# Designing a nanobody against a Eubacteriales nucleotidyltransferase domain

The target is a nucleotidyltransferase domain-containing protein from Eubacteriales, and the sequence shown may be just one domain of it.

Target sequence: MIEEIRKNHRLMEREKKQIIEQRKQKAIKAANDIAAMLKEKYCVSRVVLFGSLVDGKFDDYSDIDLYVEELEEDYFAALHEAQMIAGEIEVSIACSTDVVDSMRLNIEEKGVQL

Starting nanobody: QVQLQESGGGLVQAGGSLRLSCAVSGSISGISYMGWYRQAPGKQREFVASIRDDGRTYYRDSVKGRFTISRDNAKNTVYLQMNSLKPEDTAVYYCNALKRKGSLAWKYTSYWGQGTQVTVSS

Predicted starting complex, target first:
Amino acid sequence: MIEEIRKNHRLMEREKKQIIEQRKQKAIKAANDIAAMLKEKYCVSRVVLFGSLVDGKFDDYSDIDLYVEELEEDYFAALHEAQMIAGEIEVSIACSTDVVDSMRLNIEEKGVQL
Amino acid sequence: QVQLQESGGGLVQAGGSLRLSCAVSGSISGISYMGWYRQAPGKQREFVASIRDDGRTYYRDSVKGRFTISRDNAKNTVYLQMNSLKPEDTAVYYCNALKRKGSLAWKYTSYWGQGTQVTVSS
């Protein structure tokens, strides 16, 4: 009985890790597709991936966090199109004017340019 | 937590006008952006117009000069004035609100209304 409970717990943990890994791979692909779309349609020069996808703490509730320097005129249109690319994974787009200096430094130091 | 109620849709002749309204209620503090989207049968939902909390507005190219988004803060209502309507404007129009999620300025929760039908006859 105790051994069966432990076995079931290990199986559930393995399945959870598989689901999170699949979601992470989907999020990475979506982030690259979104960056390409932003550069092509919205003339964005630089897109930096940051947050849990970069720091290794991505989970079931994590967003795709993207930093761009400018996107003021068409922000809502760009965000909507990014969200359509990402499907169920939530997308957040931070512009340079949206972040405090300490966050900007962290993004520049630890982020991944896409 | 945020409720959106669209109104003002209907049937109109090409060249005519309609004014859509979106009344916002509930926990409205932190709503930074309001927008209108539309979806025609068999097509993807597309952006139409938006307004920021600082009053800046943005429009889909095909509606610039014909549509105007505005906000009445006293009534918590966003409007879409649609002039010179064309048959290709026929769609269900959805109101959208983006509310700040926590203290971060770029993270949002998205809320949608149920939609209002706009039909433009030739």
């Amino acid at each position: 009985m105790i051994e069966e409970i432990r076995k079931n717990h290990r199986l559930m943990e393995r399945e959870k890790k598989q689901i999170i890994e699949q979601r992470k791979q989907k999020a990475i692909k979506a982030a690259n597709d979104i960056a390409a779309m932003l550069k092509e349609k919205y003339c964005v020069s630089r897109v930096v991936l940051f947050g849990s996808l970069v720091d290794g703490k991505f989970d079931d509730y994590s967003d795709i966090d993207l930093y761009v320097e400018e996107l003021e005129e068409d922000y809502f249109a760009a965000l909507h199109e990014a969200q359509m690319i990402a499907g169920e994974i939530e997308v957040s787009i931070a512009c340079s004017t949206d972040v405090v200096d300490s966050m900007r430094l962290n993004i520049e130091e630890k982020g991944v340019q896409l | 937590q945020v409720q959106l109620q669209e109104s003002g849709g209907g049937l109109v002749q090409a060249g005519g006008s309609l004014r859509l309204s979106c009344a916002v209620s509930g926990s409205i503090s932190g709503i930074s952006y309001m927008g209108w989207y539309r979806q025609a049968p068999g097509k993807q939902r597309e952006f139409v117009a938006s307004i920021r909390d600082d009053g800046r507005t943005y429009y889909r190219d095909s509606v610039k000069g014909r549509f105007t988004i505005s906000r009445d803060n006293a009534k918590n209502t966003v409007y879409l004035q649609m002039n010179s309507l064309k048959p290709e404007d026929t769609a269900v129009y959805y109101c959208n609100a983006l509310k700040r999620k926590g203290s971060l300025a770029w993270k949002y929760t998205s809320y949608w209304g149920q939609g209002t039908q706009v039909t433009v006859s030739s």

The site combines a helical face, which includes the target's Tyr75, Phe76 and His80, with neighbouring strands and loops. Residues are numbered sequentially along each chain, not by an antibody scheme.

Every structure and binding outcome here comes from computation, with nothing measured. Each variant is made from, and compared with, the best design so far, called the working design.

## 1. Positions 58 and 98

This variant changes tyrosine 58 to histidine and leucine 98 to isoleucine. The binder's Tyr58, in CDR2, lies against the target's Glu73, and its Leu98, in CDR3, against Phe76. Is this a predicted downgrade?

No, it is essentially a lateral move, and neither substitution is kept. Ile98 still meets Phe76, while His58 has no steady partner. Contacts gained and lost elsewhere in the interface may roughly cancel.

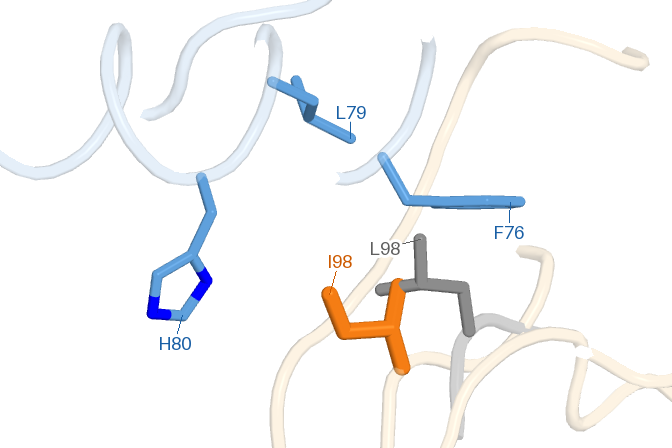
Leucine 98 to isoleucine beside Phe76, Leu79 and His80, with the old side chain gray, the new one orange and target residues blue. Here and below, any dashes link polar atoms that lie close in one sampled model; the text counts only contacts that most of the models share.

## 2. Position 50

The binder's Ser50, in CDR2, touches the target's Phe76. With serine 50 to isoleucine, is binding predicted to be tighter or looser?

Looser, so serine stays. No reliable bound arrangement emerges. A hydrophobic side chain might be expected to suit an aromatic ring, and the contacts leave this result unexplained.

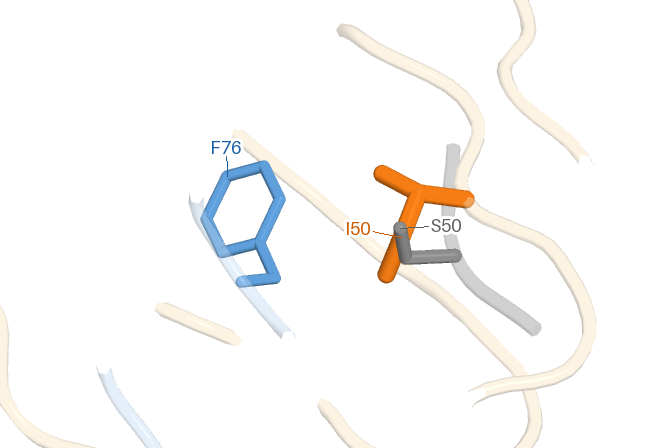
Serine 50 to isoleucine beside the target's Phe76.

## 3. Positions 106 and 108

In CDR3, Trp106 rests on the target's Phe50, Ile93, Ala94, Asp98, Val99 and Met103, and Tyr108 on its Tyr75. Do tryptophan 106 to tyrosine and tyrosine 108 to methionine weaken the modelled interaction?

No, it tightens, and this becomes the working design. Tyr106 occupies the same largely hydrophobic patch, trading Val99 for Ser92, and Met108 reaches the target's Leu79. The binder's Tyr37 and Asn96 also gain packing against Phe76. A smaller ring and a flexible neighbour may let the loop settle better, but neither can be credited alone.

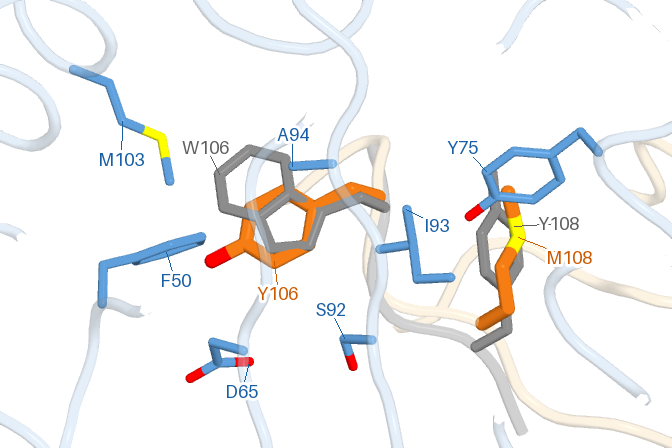
Tryptophan 106 to tyrosine and tyrosine 108 to methionine, with the target's Phe50, Tyr75, Ile93 and Met103 among the residues drawn.

## 4. Positions 35 and 106

The binder's Gly35, in CDR1, grazes the target's Phe76, while Tyr106 fills the patch around Ile93. How do glycine 35 to lysine and tyrosine 106 to phenylalanine affect the predicted bound state?

They greatly destabilise it and are dropped. The binder's placement becomes uncertain. A long, charged lysine may crowd Phe76, or the lost tyrosine hydroxyl may matter.

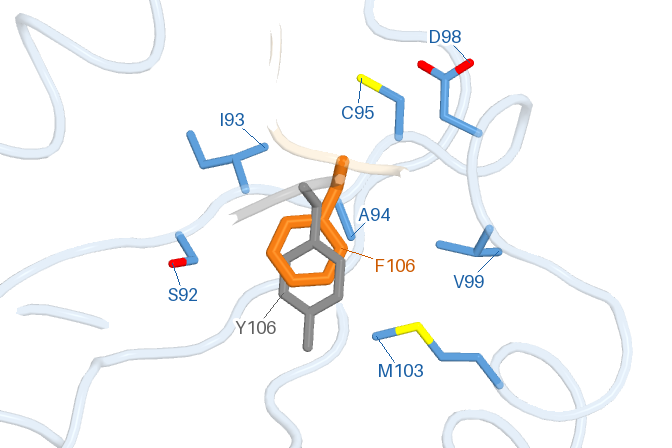
Tyrosine 106 to phenylalanine near target residues including Ser92, Ile93, Asp98 and Met103.

## 5. Positions 52 and 107

This variant changes arginine 52 to glutamine and lysine 107 to phenylalanine. Arg52, in CDR2, only brushes the target's Glu72. Lys107, in CDR3, forms salt bridges with Asp63 and Asp65 and touches Ser92. Should this count as a predicted downgrade?

Yes, a large one, and the working design stands. No dependable complex is found. Both substitutions remove positive charge near acidic residues, and losing the lysine's salt bridges is the likelier cause.

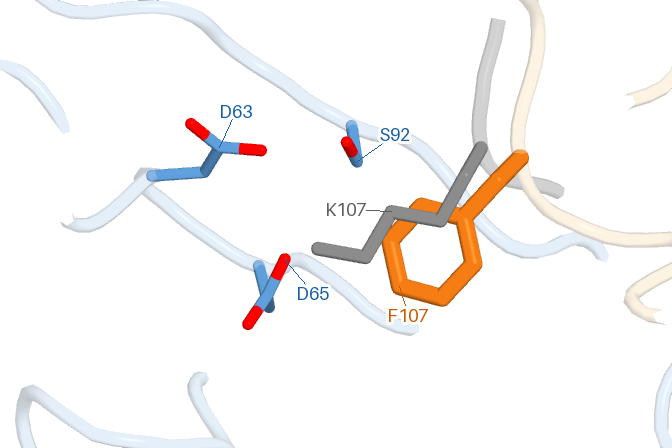
Lysine 107 to phenylalanine beside the target's Asp63, Asp65 and Ser92.

## 6. Position 33

Tyr33, in CDR1, leans on the target's Tyr75 and Phe76. Is the tyrosine 33 to glycine variant expected to bind more tightly or more loosely?

Much more loosely, so tyrosine stays. Gly33 hardly reaches Phe76, and the binder's Tyr37, Phe47 and Asn96 lose their packing against it too. The tyrosine ring probably helps hold the whole cluster around Phe76 in place.

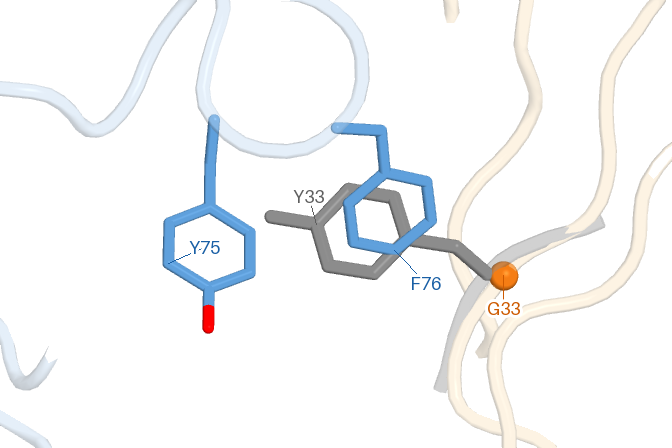
Tyrosine 33 to glycine beside the target's Tyr75 and Phe76.

## 7. Position 50

The binder's Ser50 still touches the target's Phe76. Does serine 50 to isoleucine weaken the predicted interaction now that Tyr106 and Met108 are present?

Yes, severely, and it is not kept. Again the binder cannot be placed with confidence. In this setting, the branched side chain may not fit among the residues surrounding Phe76.

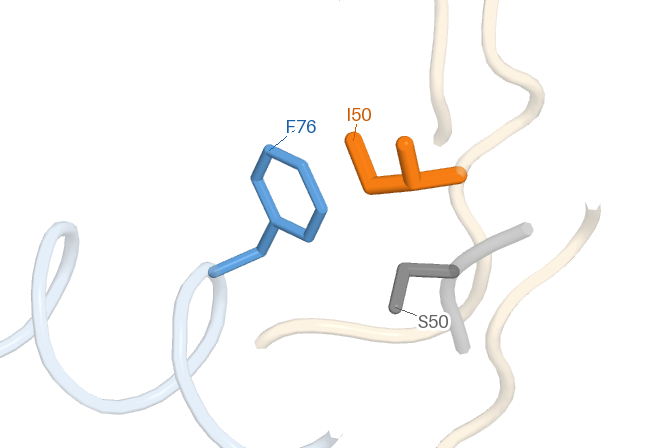
Serine 50 to isoleucine next to the target's Phe76.

## 8. Positions 50 and 96

The binder's Ser50 and Asn96, the latter in CDR3, both contact the target's Phe76. What do serine 50 to tyrosine and asparagine 96 to tyrosine do to the computed bound state?

They strongly destabilise it, and both are discarded. No convincing binding geometry remains. Two added rings may overfill the space Phe76 needs, though either could be responsible.

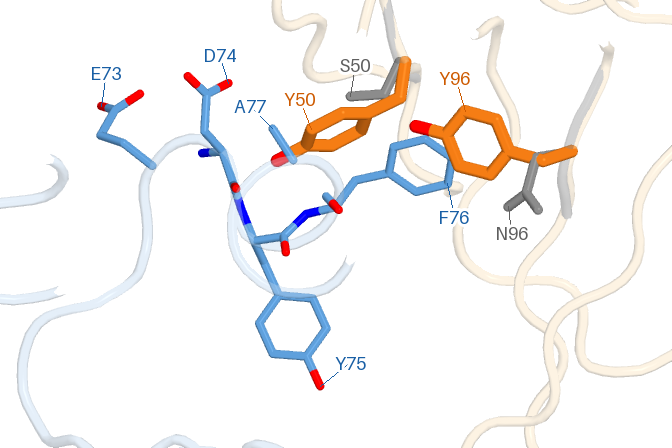
Serine 50 to tyrosine and asparagine 96 to tyrosine, laid onto the earlier design's pose beside target residues Glu73 to Ala77.

## 9. Positions 106 and 107

The binder's Tyr106 covers the target's Ile93 patch, and Lys107 pairs with Asp63 and Asp65. Are tyrosine 106 to tryptophan and lysine 107 to histidine a predicted step down?

Yes, a steep one, so neither carries forward. The model gives no trustworthy pose. Since tryptophan occupied this patch in the starting design, suspicion falls more on histidine, which is shorter than lysine and mostly uncharged.

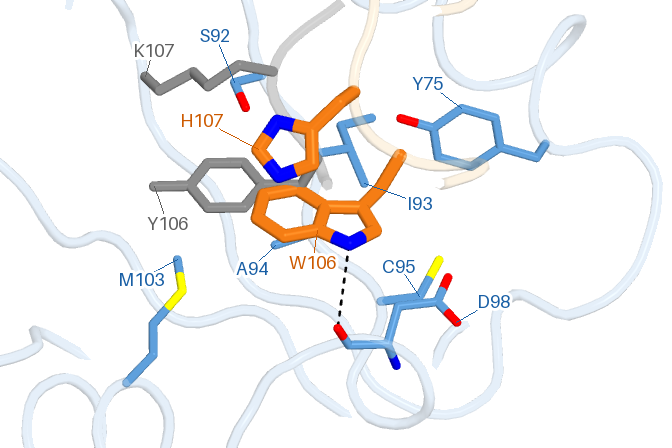
Tyrosine 106 to tryptophan and lysine 107 to histidine, near target residues including Tyr75, Ser92, Ile93 and Met103.

## 10. Positions 50 and 108

The binder's Ser50 contacts the target's Phe76, and Met108 contacts Leu79. With serine 50 to isoleucine and methionine 108 to phenylalanine, is predicted binding tighter or looser?

Tighter, and the pair enters the working design. Ile50 packs against Phe76, while Phe108 only skims Tyr75 and Glu90. The binder's Tyr58 gains contact with Phe76 as Tyr37 and Asn96 lose it, and its Arg45 gains packing and a backbone hydrogen bond with the target's His80.

Ile50 alone did badly on this same background, so Phe108 may shift the fit enough to accommodate it. Phe108 is not tested without Ile50.

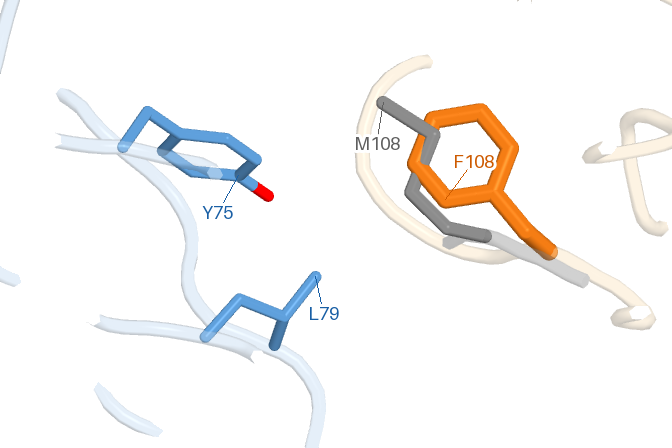
Methionine 108 to phenylalanine near the target's Tyr75 and Leu79.

## 11. Position 98

The binder's Leu98 sits against the target's Phe76. Does leucine 98 to isoleucine weaken the modelled interaction?

Yes, greatly, so leucine remains. The complex is no longer reliably placed. This substitution was tolerated alongside His58 in variant 1, so branching nearer the backbone may be a problem only in the rearranged cluster around Phe76.

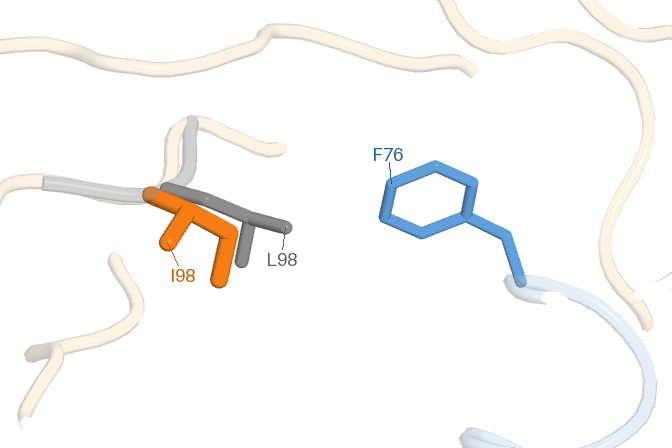
Leucine 98 to isoleucine, laid onto the earlier design's pose beside the target's Phe76.

## 12. Position 107

The binder's Lys107 bridges the target's Asp63 and Asp65. How does lysine 107 to arginine affect the predicted bound state?

It is heavily destabilised, and lysine is retained. Arg107 makes both salt bridges, so the contacts do not explain the loss. Positive charge alone seems insufficient, and lysine's compact tip may fit better.

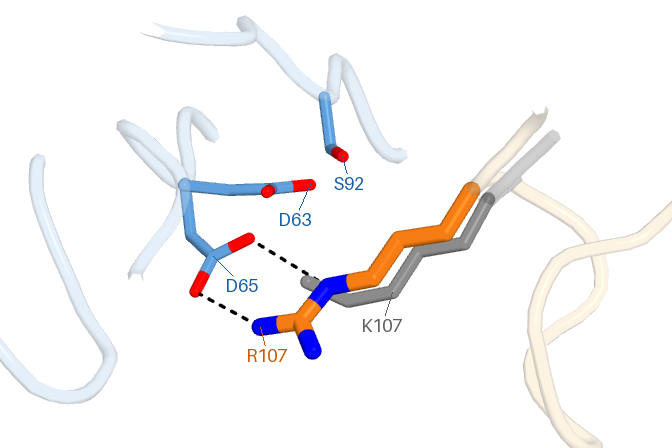
Lysine 107 to arginine beside the target's Asp63, Asp65 and Ser92.

## 13. Positions 33 and 56

This variant changes tyrosine 33 to histidine and arginine 56 to tyrosine. Tyr33 rests on the target's Phe76, and Arg56, in CDR2, lightly touches Glu72 and Glu73. Is it a predicted downgrade?

Yes, by a wide margin, and it is set aside. No clear bound pose appears. A smaller, more polar ring may cover Phe76 poorly, and losing arginine removes a charge that complements the glutamates. The two effects cannot be separated.

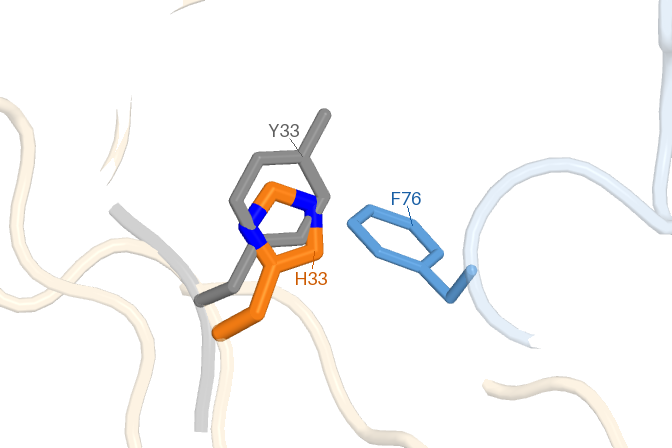
Tyrosine 33 to histidine beside the target's Phe76.

## 14. Position 108

The binder's Phe108 makes only glancing contact with the target's Tyr75 and Glu90. Should phenylalanine 108 to tryptophan give tighter or looser modelled binding?

Far looser, so phenylalanine stays. The binder's position becomes doubtful. Tyrosine, methionine and phenylalanine have all been accommodated here, so the double ring may simply be too bulky.

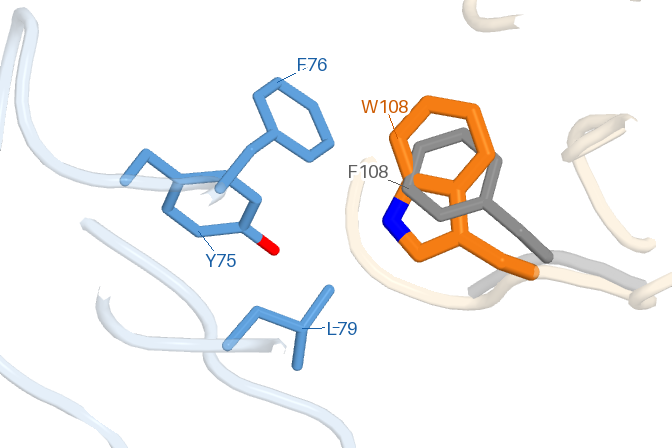
Phenylalanine 108 to tryptophan near the target's Tyr75, Phe76 and Leu79.

## 15. Positions 58 and 101

The binder's Tyr58 touches the target's Glu73 and Phe76, and Lys101, in CDR3, forms a salt bridge with Glu90. Do tyrosine 58 to phenylalanine and lysine 101 to leucine weaken the computed interaction?

Yes, sharply, and both are left behind. No credible complex results. Each removes a polar group near a glutamate, but Tyr58 was replaceable in variant 1, which tentatively points to the lost lysine charge.

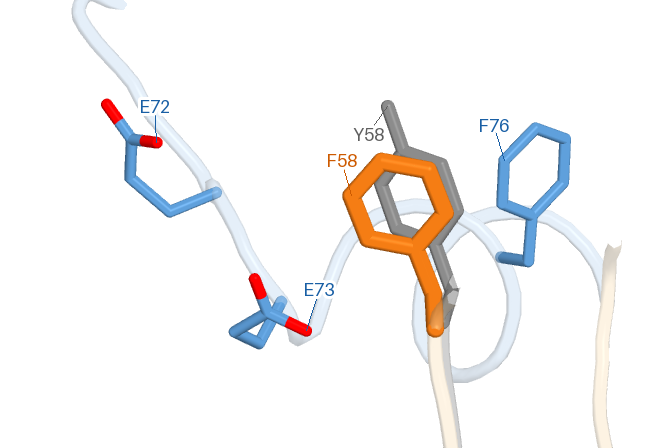
Tyrosine 58 to phenylalanine, laid onto the earlier design's pose near the target's Glu72, Glu73 and Phe76.

## 16. Position 34

Met34, in CDR1, has no steady contact with the target. What impact does methionine 34 to valine have on the predicted bound state?

It is stabilised, and Val34 joins the working design. Valine makes no steady target contact either, so the contacts offer no explanation. This position usually faces the nanobody's core, and it may help orient the neighbouring Tyr33.

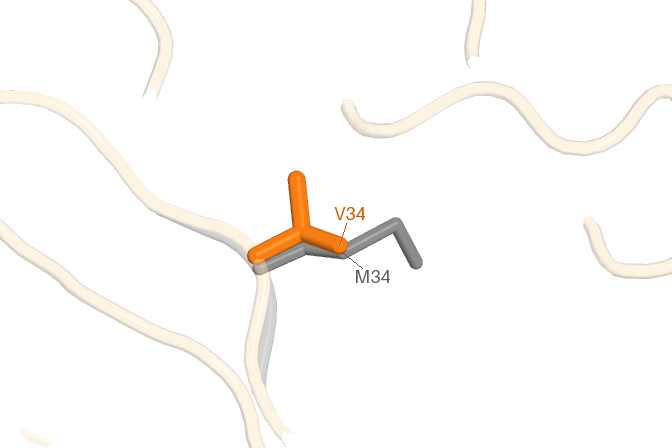
Methionine 34 to valine, with no target residue close enough to be drawn.

## What the predictions favor

Variant 16 is the best design overall, carrying Val34, Ile50, Tyr106 and Phe108. It is predicted to bind far better than the starting nanobody, though its modelled interface is only moderately confident.

Final nanobody: QVQLQESGGGLVQAGGSLRLSCAVSGSISGISYVGWYRQAPGKQREFVAIIRDDGRTYYRDSVKGRFTISRDNAKNTVYLQMNSLKPEDTAVYYCNALKRKGSLAYKFTSYWGQGTQVTVSS

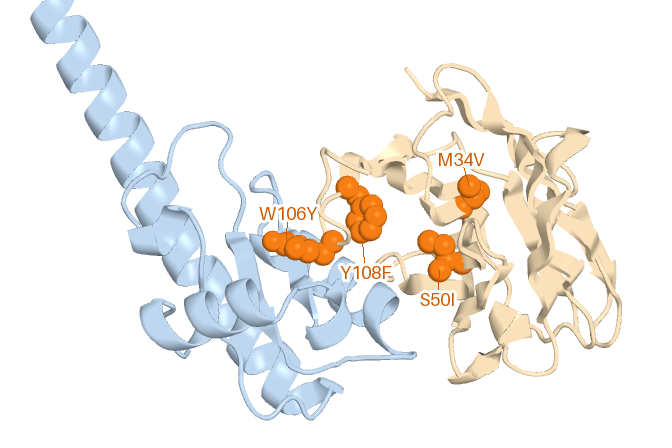
The whole final complex, with the target pale blue, the binder pale orange and side chains that differ from the start as orange spheres.

The predictions favor enclosing the target's Phe76 with aromatic and aliphatic side chains: the binder's Tyr33, Phe47, Ile50, Tyr58 and Leu98. Ile50 is favored only in company with Phe108. Framework residues extend the interface, with Tyr37, Arg45 and Trp112 on the target's His80 and Gln44 on Met84, though none of these is varied.

The target's Ile93 patch suits an aromatic at binder position 106, with tyrosine in the best design. Its Asp63 and Asp65 favor lysine at 107, even over arginine, and its Glu73 pairs with the binder's Arg56 in the final model.

The predictions argue against stripping the ring from position 33, putting tryptophan at 108 or swapping Leu98 for isoleucine in this setting. Less certainly, because the substitutions come in pairs, they discourage crowding Phe76 with large side chains and removing positive charges that face the target's acidic residues.